Our target is an NAD-binding protein from Fusobacterium, or possibly just one domain of it.

Its sequence is: MEADEIEKYTLLLANIERAEIIITATNDDNTNLMITQIAKKICNVPKVIARVFDPTRQKLYEDFGIETISPISLSIEKFKSLV

The binder is a nanobody, numbered sequentially along its chain, and it starts as: DVQLVESGGGLVQAGGSLRLSCAASGFTFSNYSMYWGRQAPGKGREWVSGITYDGGVIAYASSVKGRFTISRDNAKNTLYLQMNNLKPEDTALYYCVKDSRPGGYYLVPRDDDDYWGQGTQVTVSS

Modelled complex:
């Protein structure tokens, strides 16, 4: 991650430490990842939740301590439950 | 001419719900991050929640955690705040706030250039 990109998002999230919860649900998994990493690791927001379109990326978020919601994973679980 | 007209306030018993609306005009609503702020009697202004221009990023203050939901309808130029499980501490004048900067992922008002509406009163009785 380039230093200019980190600095850009840090400026956009300035003073966000007052937030208890941040939810990222943009249409871009990379943008969601970037914002959630900054919120969690730099801004120390206690609860950060990300929508993840590609379920193979959930472990990456979890490794950073970020909660995820995956529409694809939820759909698969629903199919399994209907047997 | 930027205008923000809040509505939906009123008197409600503790544990109740209200839905606030903010009708926006005079600017391209879908280009700007929007916020709800509030001011309780005798206190300073408090940021409550923010939502980015596209609705893709949302943030909440600890005081409203799990009880309030911010949303926007860019087709109707309207910002919403659904308030559930209201407490006497939520009694305040609630303001719709427009960020001065287009685009970006702004979630908290930063400067004096932000535009604040006239507010709608919410009173929560015990």
């Amino acid at each position: 991650m380039e230093a200019d990109e980190i600095e850009k998002y840090t400026l956009l999230l300035a003073n966000i430490e007052r937030a208890e919860i941040i939810i990222t649900a943009t249409n871009d998994d990379n943008t969601n990842l970037m914002i959630t990493q900054i919120a969690k690791k730099i801004c120390n927001v206690p609860k950060v939740i990300a929508r993840v379109f590609d379920p193979t990326r959930q472990k990456l978020y979890e490794d950073f301590g970020i909660e995820t919601i995956s529409p694809i994973s939820l759909s698969i679980e629903k199919f399994k439950s209907l047997v | 001419d930027v205008q923000l007209v809040e509505s939906g306030g009123g008197l409600v018993q503790a544990g109740g719900s209200l839905r606030l609306s903010c009708a926006a005009s005079g600017f391209t609503f879908s280009n700007y991050s929007m916020y709800w702020g509030r001011q309780a009697p005798g206190k300073g202004r408090e940021w409550v929640s923010g939502i980015t221009y596209d609705g893709g990023v949302i943030a909440y203050a600890s005081s409203v955690k799990g009880r309030f939901t911010i949303s926007r309808d860019n087709a109707k130029n309207t910002l919403y705040l659904q308030m559930n499980n209201l407490k006497p501490e939520d009694t305040a004048l609630y303001y719709c706030v427009k960020d001065s900067r287009p685009g970006g992922y702004y979630l908290v008002p930063r400067d004096d250039d932000d535009y604040w509406g006239q507010g709608t009163q919410v009173t929560v009785s015990s």

The site takes in a helical stretch around the target's K8 and L12, a strand from E20 to T24, and the neighboring loops. All the structures and binding outcomes we will see are computed, not measured.

We begin without a reliable model of how the nanobody docks. Each variant is built on the running best, and substitutions always refer to the binder.

The first variant makes G56D and I58P in CDR2. Versus the running best, it is predicted to bind worse. Proline removes a backbone hydrogen-bond donor, but with no trustworthy pose before or after, we cannot blame either substitution.

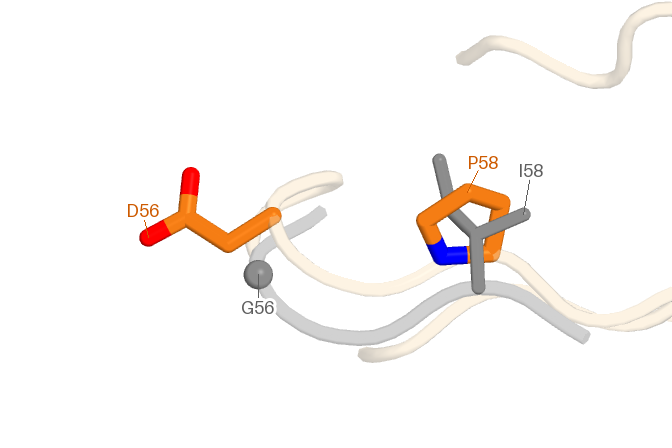
G56D and I58P, with the old binder laid onto the new pose and no target residue near enough to draw; close-ups show old side chains in gray, new ones in orange and target residues in blue. These views use one predicted model apiece and draw its polar contacts as dashes; the text follows the consensus of the predictions, so the two can differ.

Now we change CDR3, with P109T. The predicted effect on the binder's hold: looser. Threonine allows the backbone more freedom than proline, but the docking remains too uncertain to offer an explanation.

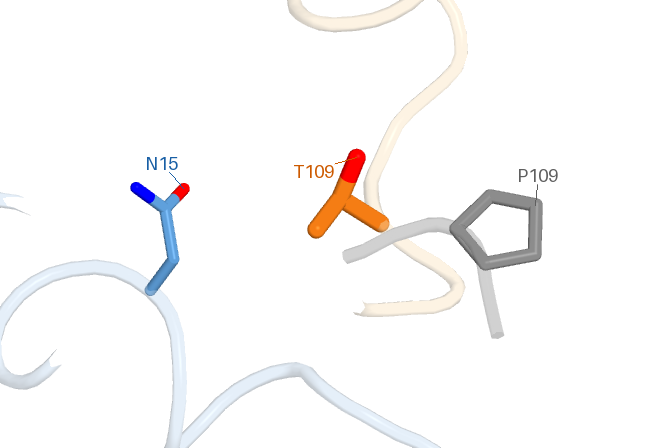
P109T near the target's N15, with the old binder laid onto the new pose.

The variant with Y105L and Y106L is one to drop, as it is expected to bind worse. CDR3 trades two aromatic rings for smaller aliphatic groups, and we still have no dependable contacts to read.

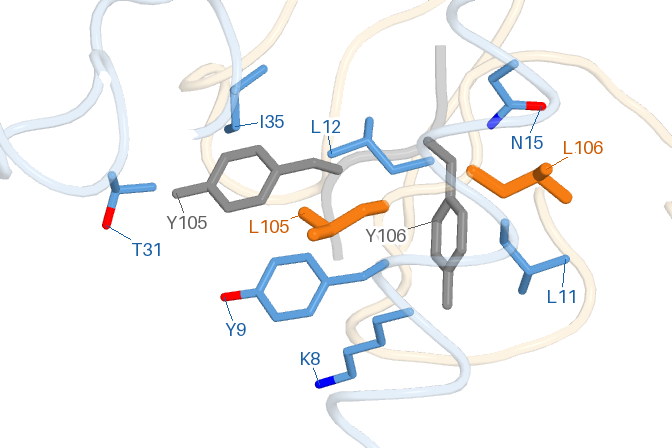
Y105L and Y106L, with target residues including K8, L11 and L12.

Take A59P in CDR2 with V108R in CDR3. On this prediction, the pair would make binding weaker. One constrains the backbone and the other adds a long, charged side chain, but the placement is again unresolved.

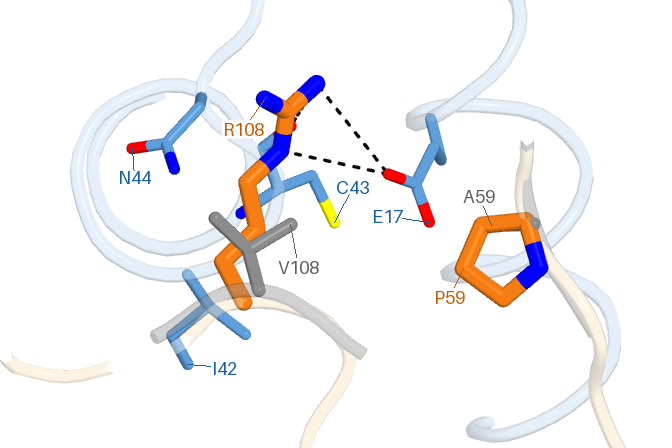
A59P and V108R with the target's E17, I42, C43 and N44, the old binder laid onto the new pose.

Next come I58R and Y105L, one in each of those loops. Against the running best, they are modelled to bind worse. No convincing pose appears, so the cause stays open.

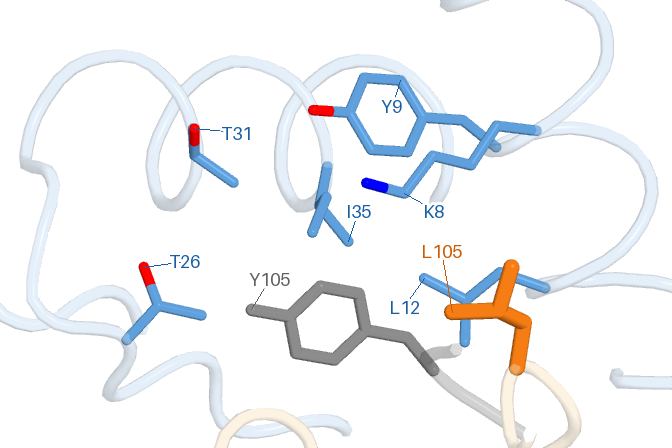
Y105L, with target residues including K8, Y9 and L12.

Our next change is R110A in CDR3. The computed hold on the target is tighter, and this becomes the running best. We now get a credible pose, with the binder's Y105 and L107 against the target's L12, and its CDR2 backbone hydrogen-bonded to the target's strand. A110 itself makes no consistent contact. Perhaps removing arginine's bulk or charge lets the loop settle, but the contacts do not tell us.

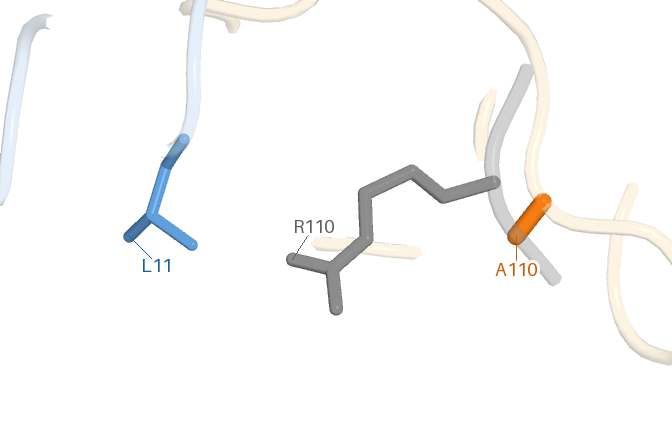
R110A beside the target's L11.

Adding L107Y and D113A in CDR3 gives a variant to discard, with far worse predicted binding. L107 was nestled against the target's L12 and I16, while D113 had no regular partner. Now the pose dissolves into uncertainty. Tyrosine may fit that hydrophobic patch poorly, though losing the aspartate could also disturb the loop.

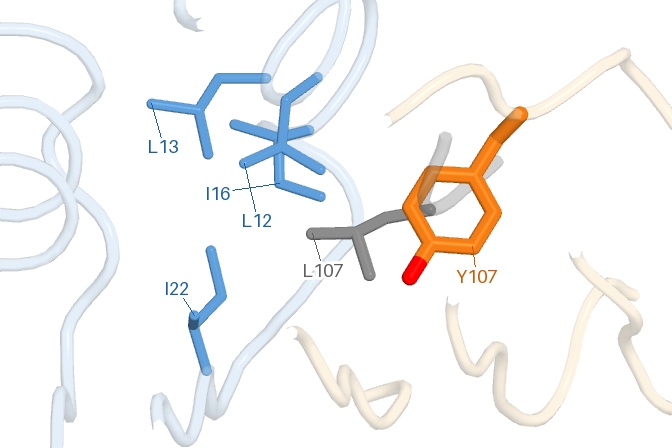
L107Y with the target's L12, L13, I16 and I22, the variant laid onto the earlier design's pose.

What about L107I alone? By this prediction, it would weaken binding, and again the docking becomes unreliable. Isoleucine is the same size as leucine but branches nearer the backbone. This suggests that the target's L12 and I16 select for shape as well as hydrophobicity.

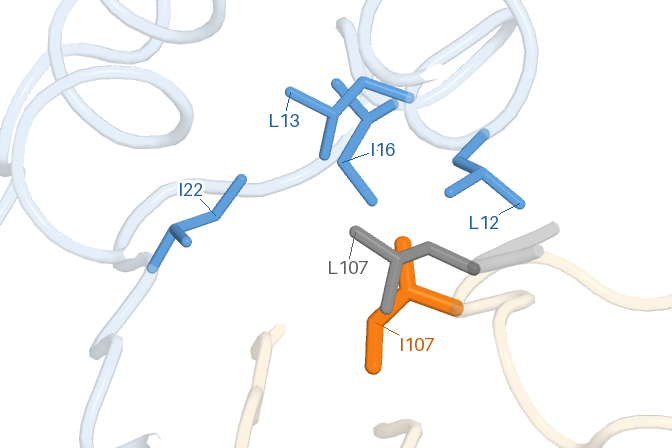
L107I among the target's L12, L13, I16 and I22.

Now consider Y105W with Y106S. Versus the running best, this variant is predicted to bind better, so both substitutions carry forward. Y105 lay against the target's K8, Y9 and L12. Tryptophan keeps K8 and L12, exchanges Y9 for I35, and hydrogen-bonds to the backbone of K8. Its indole offers both a broad face and an NH donor, which plausibly suits this spot. Position 106 only grazed the target's L11 and L12, and as serine just brushes L12. The contacts point to tryptophan, but we cannot separate the two effects.

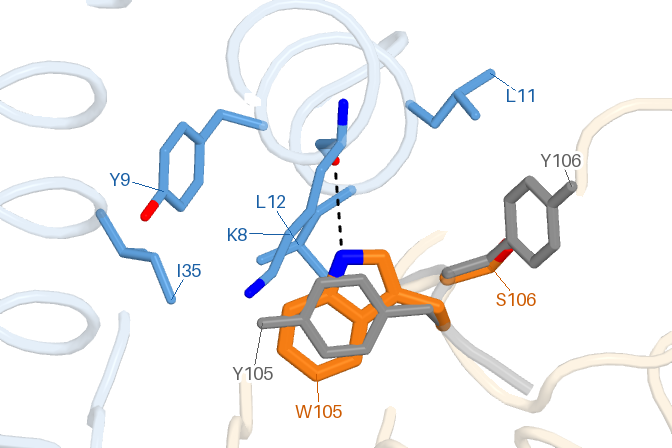
Y105W and Y106S, with the target's K8, Y9, L11, L12 and I35.

Back in CDR2, the change is I58W. Its modelled effect is a tighter hold, and we keep it. Isoleucine contributed a backbone hydrogen bond with the target's I23. Tryptophan retains that bond and lays its ring against I23 and A25. Meanwhile the binder's A59 and L107 pick up the target's I22, and its Y60 picks up I23. The large ring seems to seat this whole stretch more snugly along the strand.

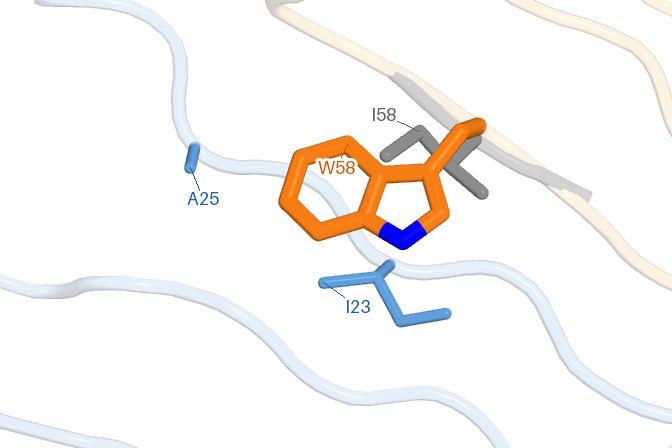
I58W next to the target's I23 and A25.

The variant with V57L and W58R is a drop, expected to bind far worse. V57 rested on the target's T24, and W58 covered I23 and A25; after the swap, no pose can be trusted. Arginine is probably a poor match for that nonpolar surface, although leucine could also crowd the strand.

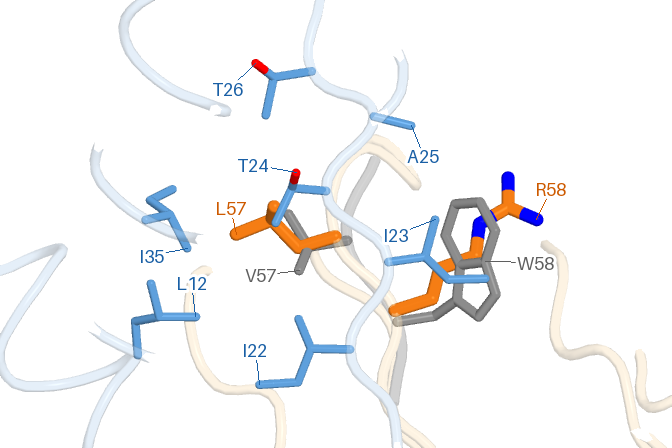
V57L and W58R, with the target's I22 to T26, L12 and I35.

Next we combine G56S and P109T. On this prediction, they would make binding stronger, and the variant becomes the running best. Serine preserves glycine's backbone hydrogen bond with the target's A25 and adds contact with T26. Position 109 shifts from skimming the target's N15 to skimming R18. Elsewhere, the binder's D111 gains a salt bridge to R18, while W105 loses touch with I35. Recall that P109T alone was unfavorable in the starting design. Either its effect depends on context or serine outweighs it.

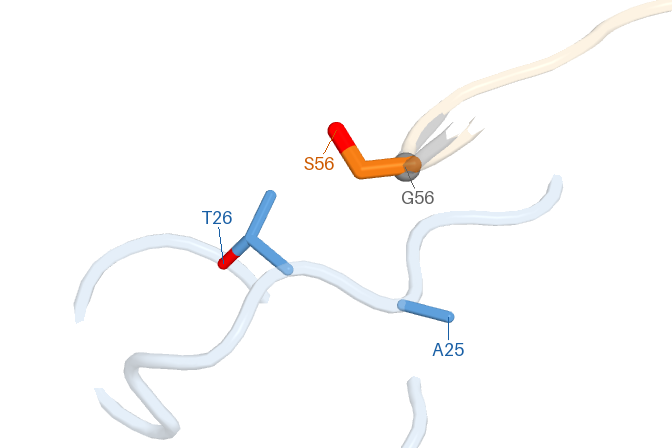
G56S beside the target's A25 and T26.

Suppose we restore two original residues, with W58I and W105Y. Compared with the running best, predicted binding is far worse. I58 keeps its backbone bond but gives up the packing on the target's I23 and A25, and the binder's A59 and Y60 lose packing on the strand too. Y105 retains only its contact with the target's K8, losing the packing on L12 and the hydrogen bonds to both residues. Both patches thin out, so either reversal may contribute.

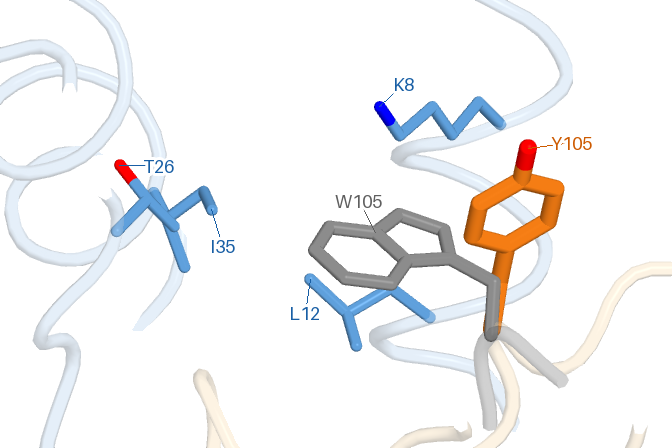
W105Y with the target's K8, L12, T26 and I35.

Here the changes are L107M and D111W. The computed hold is much looser. Leucine fitted against the target's L12, I16 and I22, whereas methionine hardly reaches the first two. W111 leans on the target's R18 but cannot replace the salt bridge. The binder's V57 gains contact with I22, yet W105 loses its hydrogen bond to K8 and V108 slips off I16. Poorer packing and the lost charge pair are both plausible causes.

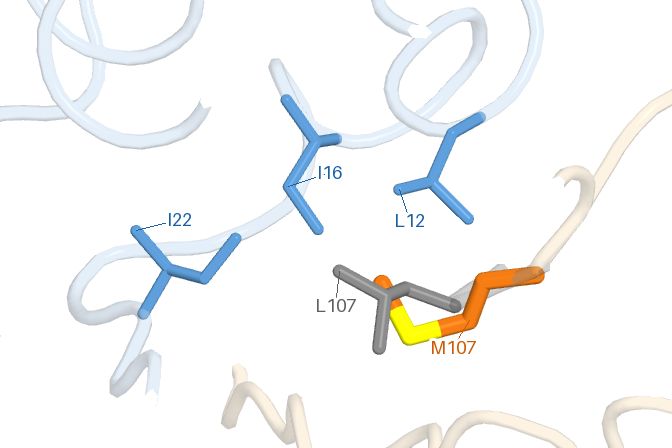
L107M with the target's L12, I16 and I22.

The variant with S56E and R101T is not one to keep, since it is modelled to bind far worse. Glutamate still touches the target's T26, but the backbone bond to A25 disappears. Position 101, in CDR3, has no lasting target contact either way. The binder's W105 regains I35, while K65 leaves E20 and V108 leaves R18. Glutamate may pull CDR2 out of alignment, though an indirect effect of R101T remains possible.

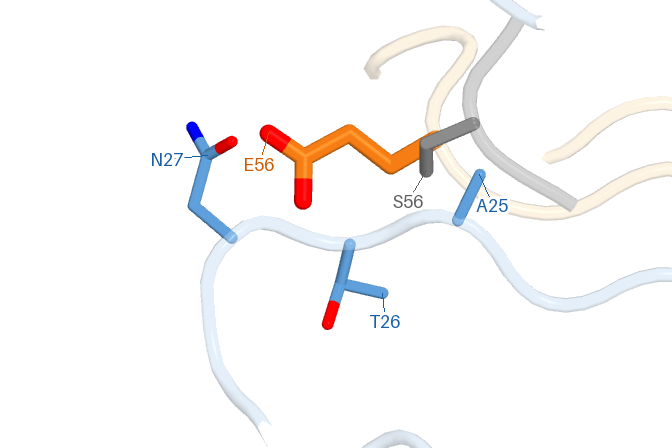
S56E beside the target's A25, T26 and N27.

Now take W58I by itself. On this prediction, it would make binding much weaker. The ring that covered the target's I23 and A25 is gone, and the model no longer settles on a pose. With nothing else changed, we can attribute this loss to position 58.

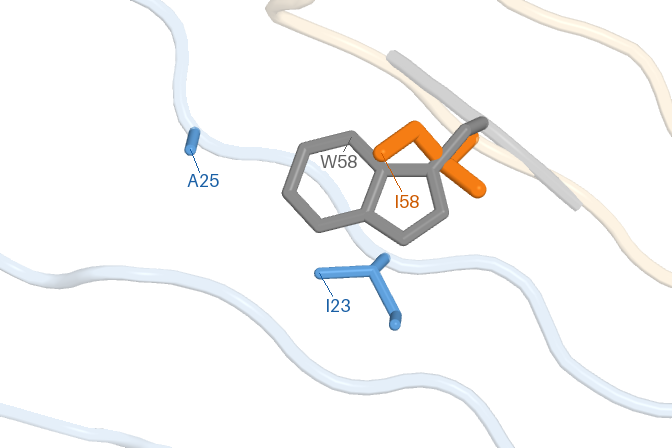
W58I next to the target's I23 and A25.

The best design overall therefore carries G56S, I58W, Y105W, Y106S, P109T and R110A. It is predicted to bind far better than the start, with a confidently modelled interface.

Its sequence is: DVQLVESGGGLVQAGGSLRLSCAASGFTFSNYSMYWGRQAPGKGREWVSGITYDGSVWAYASSVKGRFTISRDNAKNTLYLQMNNLKPEDTALYYCVKDSRPGGWSLVTADDDDYWGQGTQVTVSS

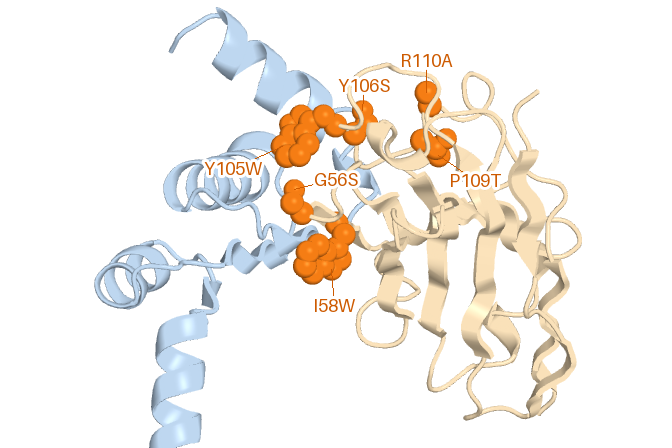
The final complex, with the target in pale blue, the binder in pale orange and side chains that differ from the start as orange spheres.

So what does this target want? The predictions favor a binder that pairs with its strand, through backbone hydrogen bonds from S56 to the target's A25, W58 to I23, and Y60 to E20 and I21. Tryptophan at 58 has the clearest support, with V57 and A59 packing alongside. The framework helps too: W47 rests on the target's R18 and A19, and K65 forms a salt bridge with E20.

In CDR3, the predictions favor leucine at 107 against the target's L12, I16 and I22, and alanine over arginine at 110. From combined substitutions, and so less certainly, they favor tryptophan at 105 against the target's K8 and L12, aspartate at 111 facing R18, and a small residue at 56. They argue against isoleucine at 58 or 107 and, more tentatively, against arginine or proline at 58, glutamate at 56, and tyrosine or methionine at 107.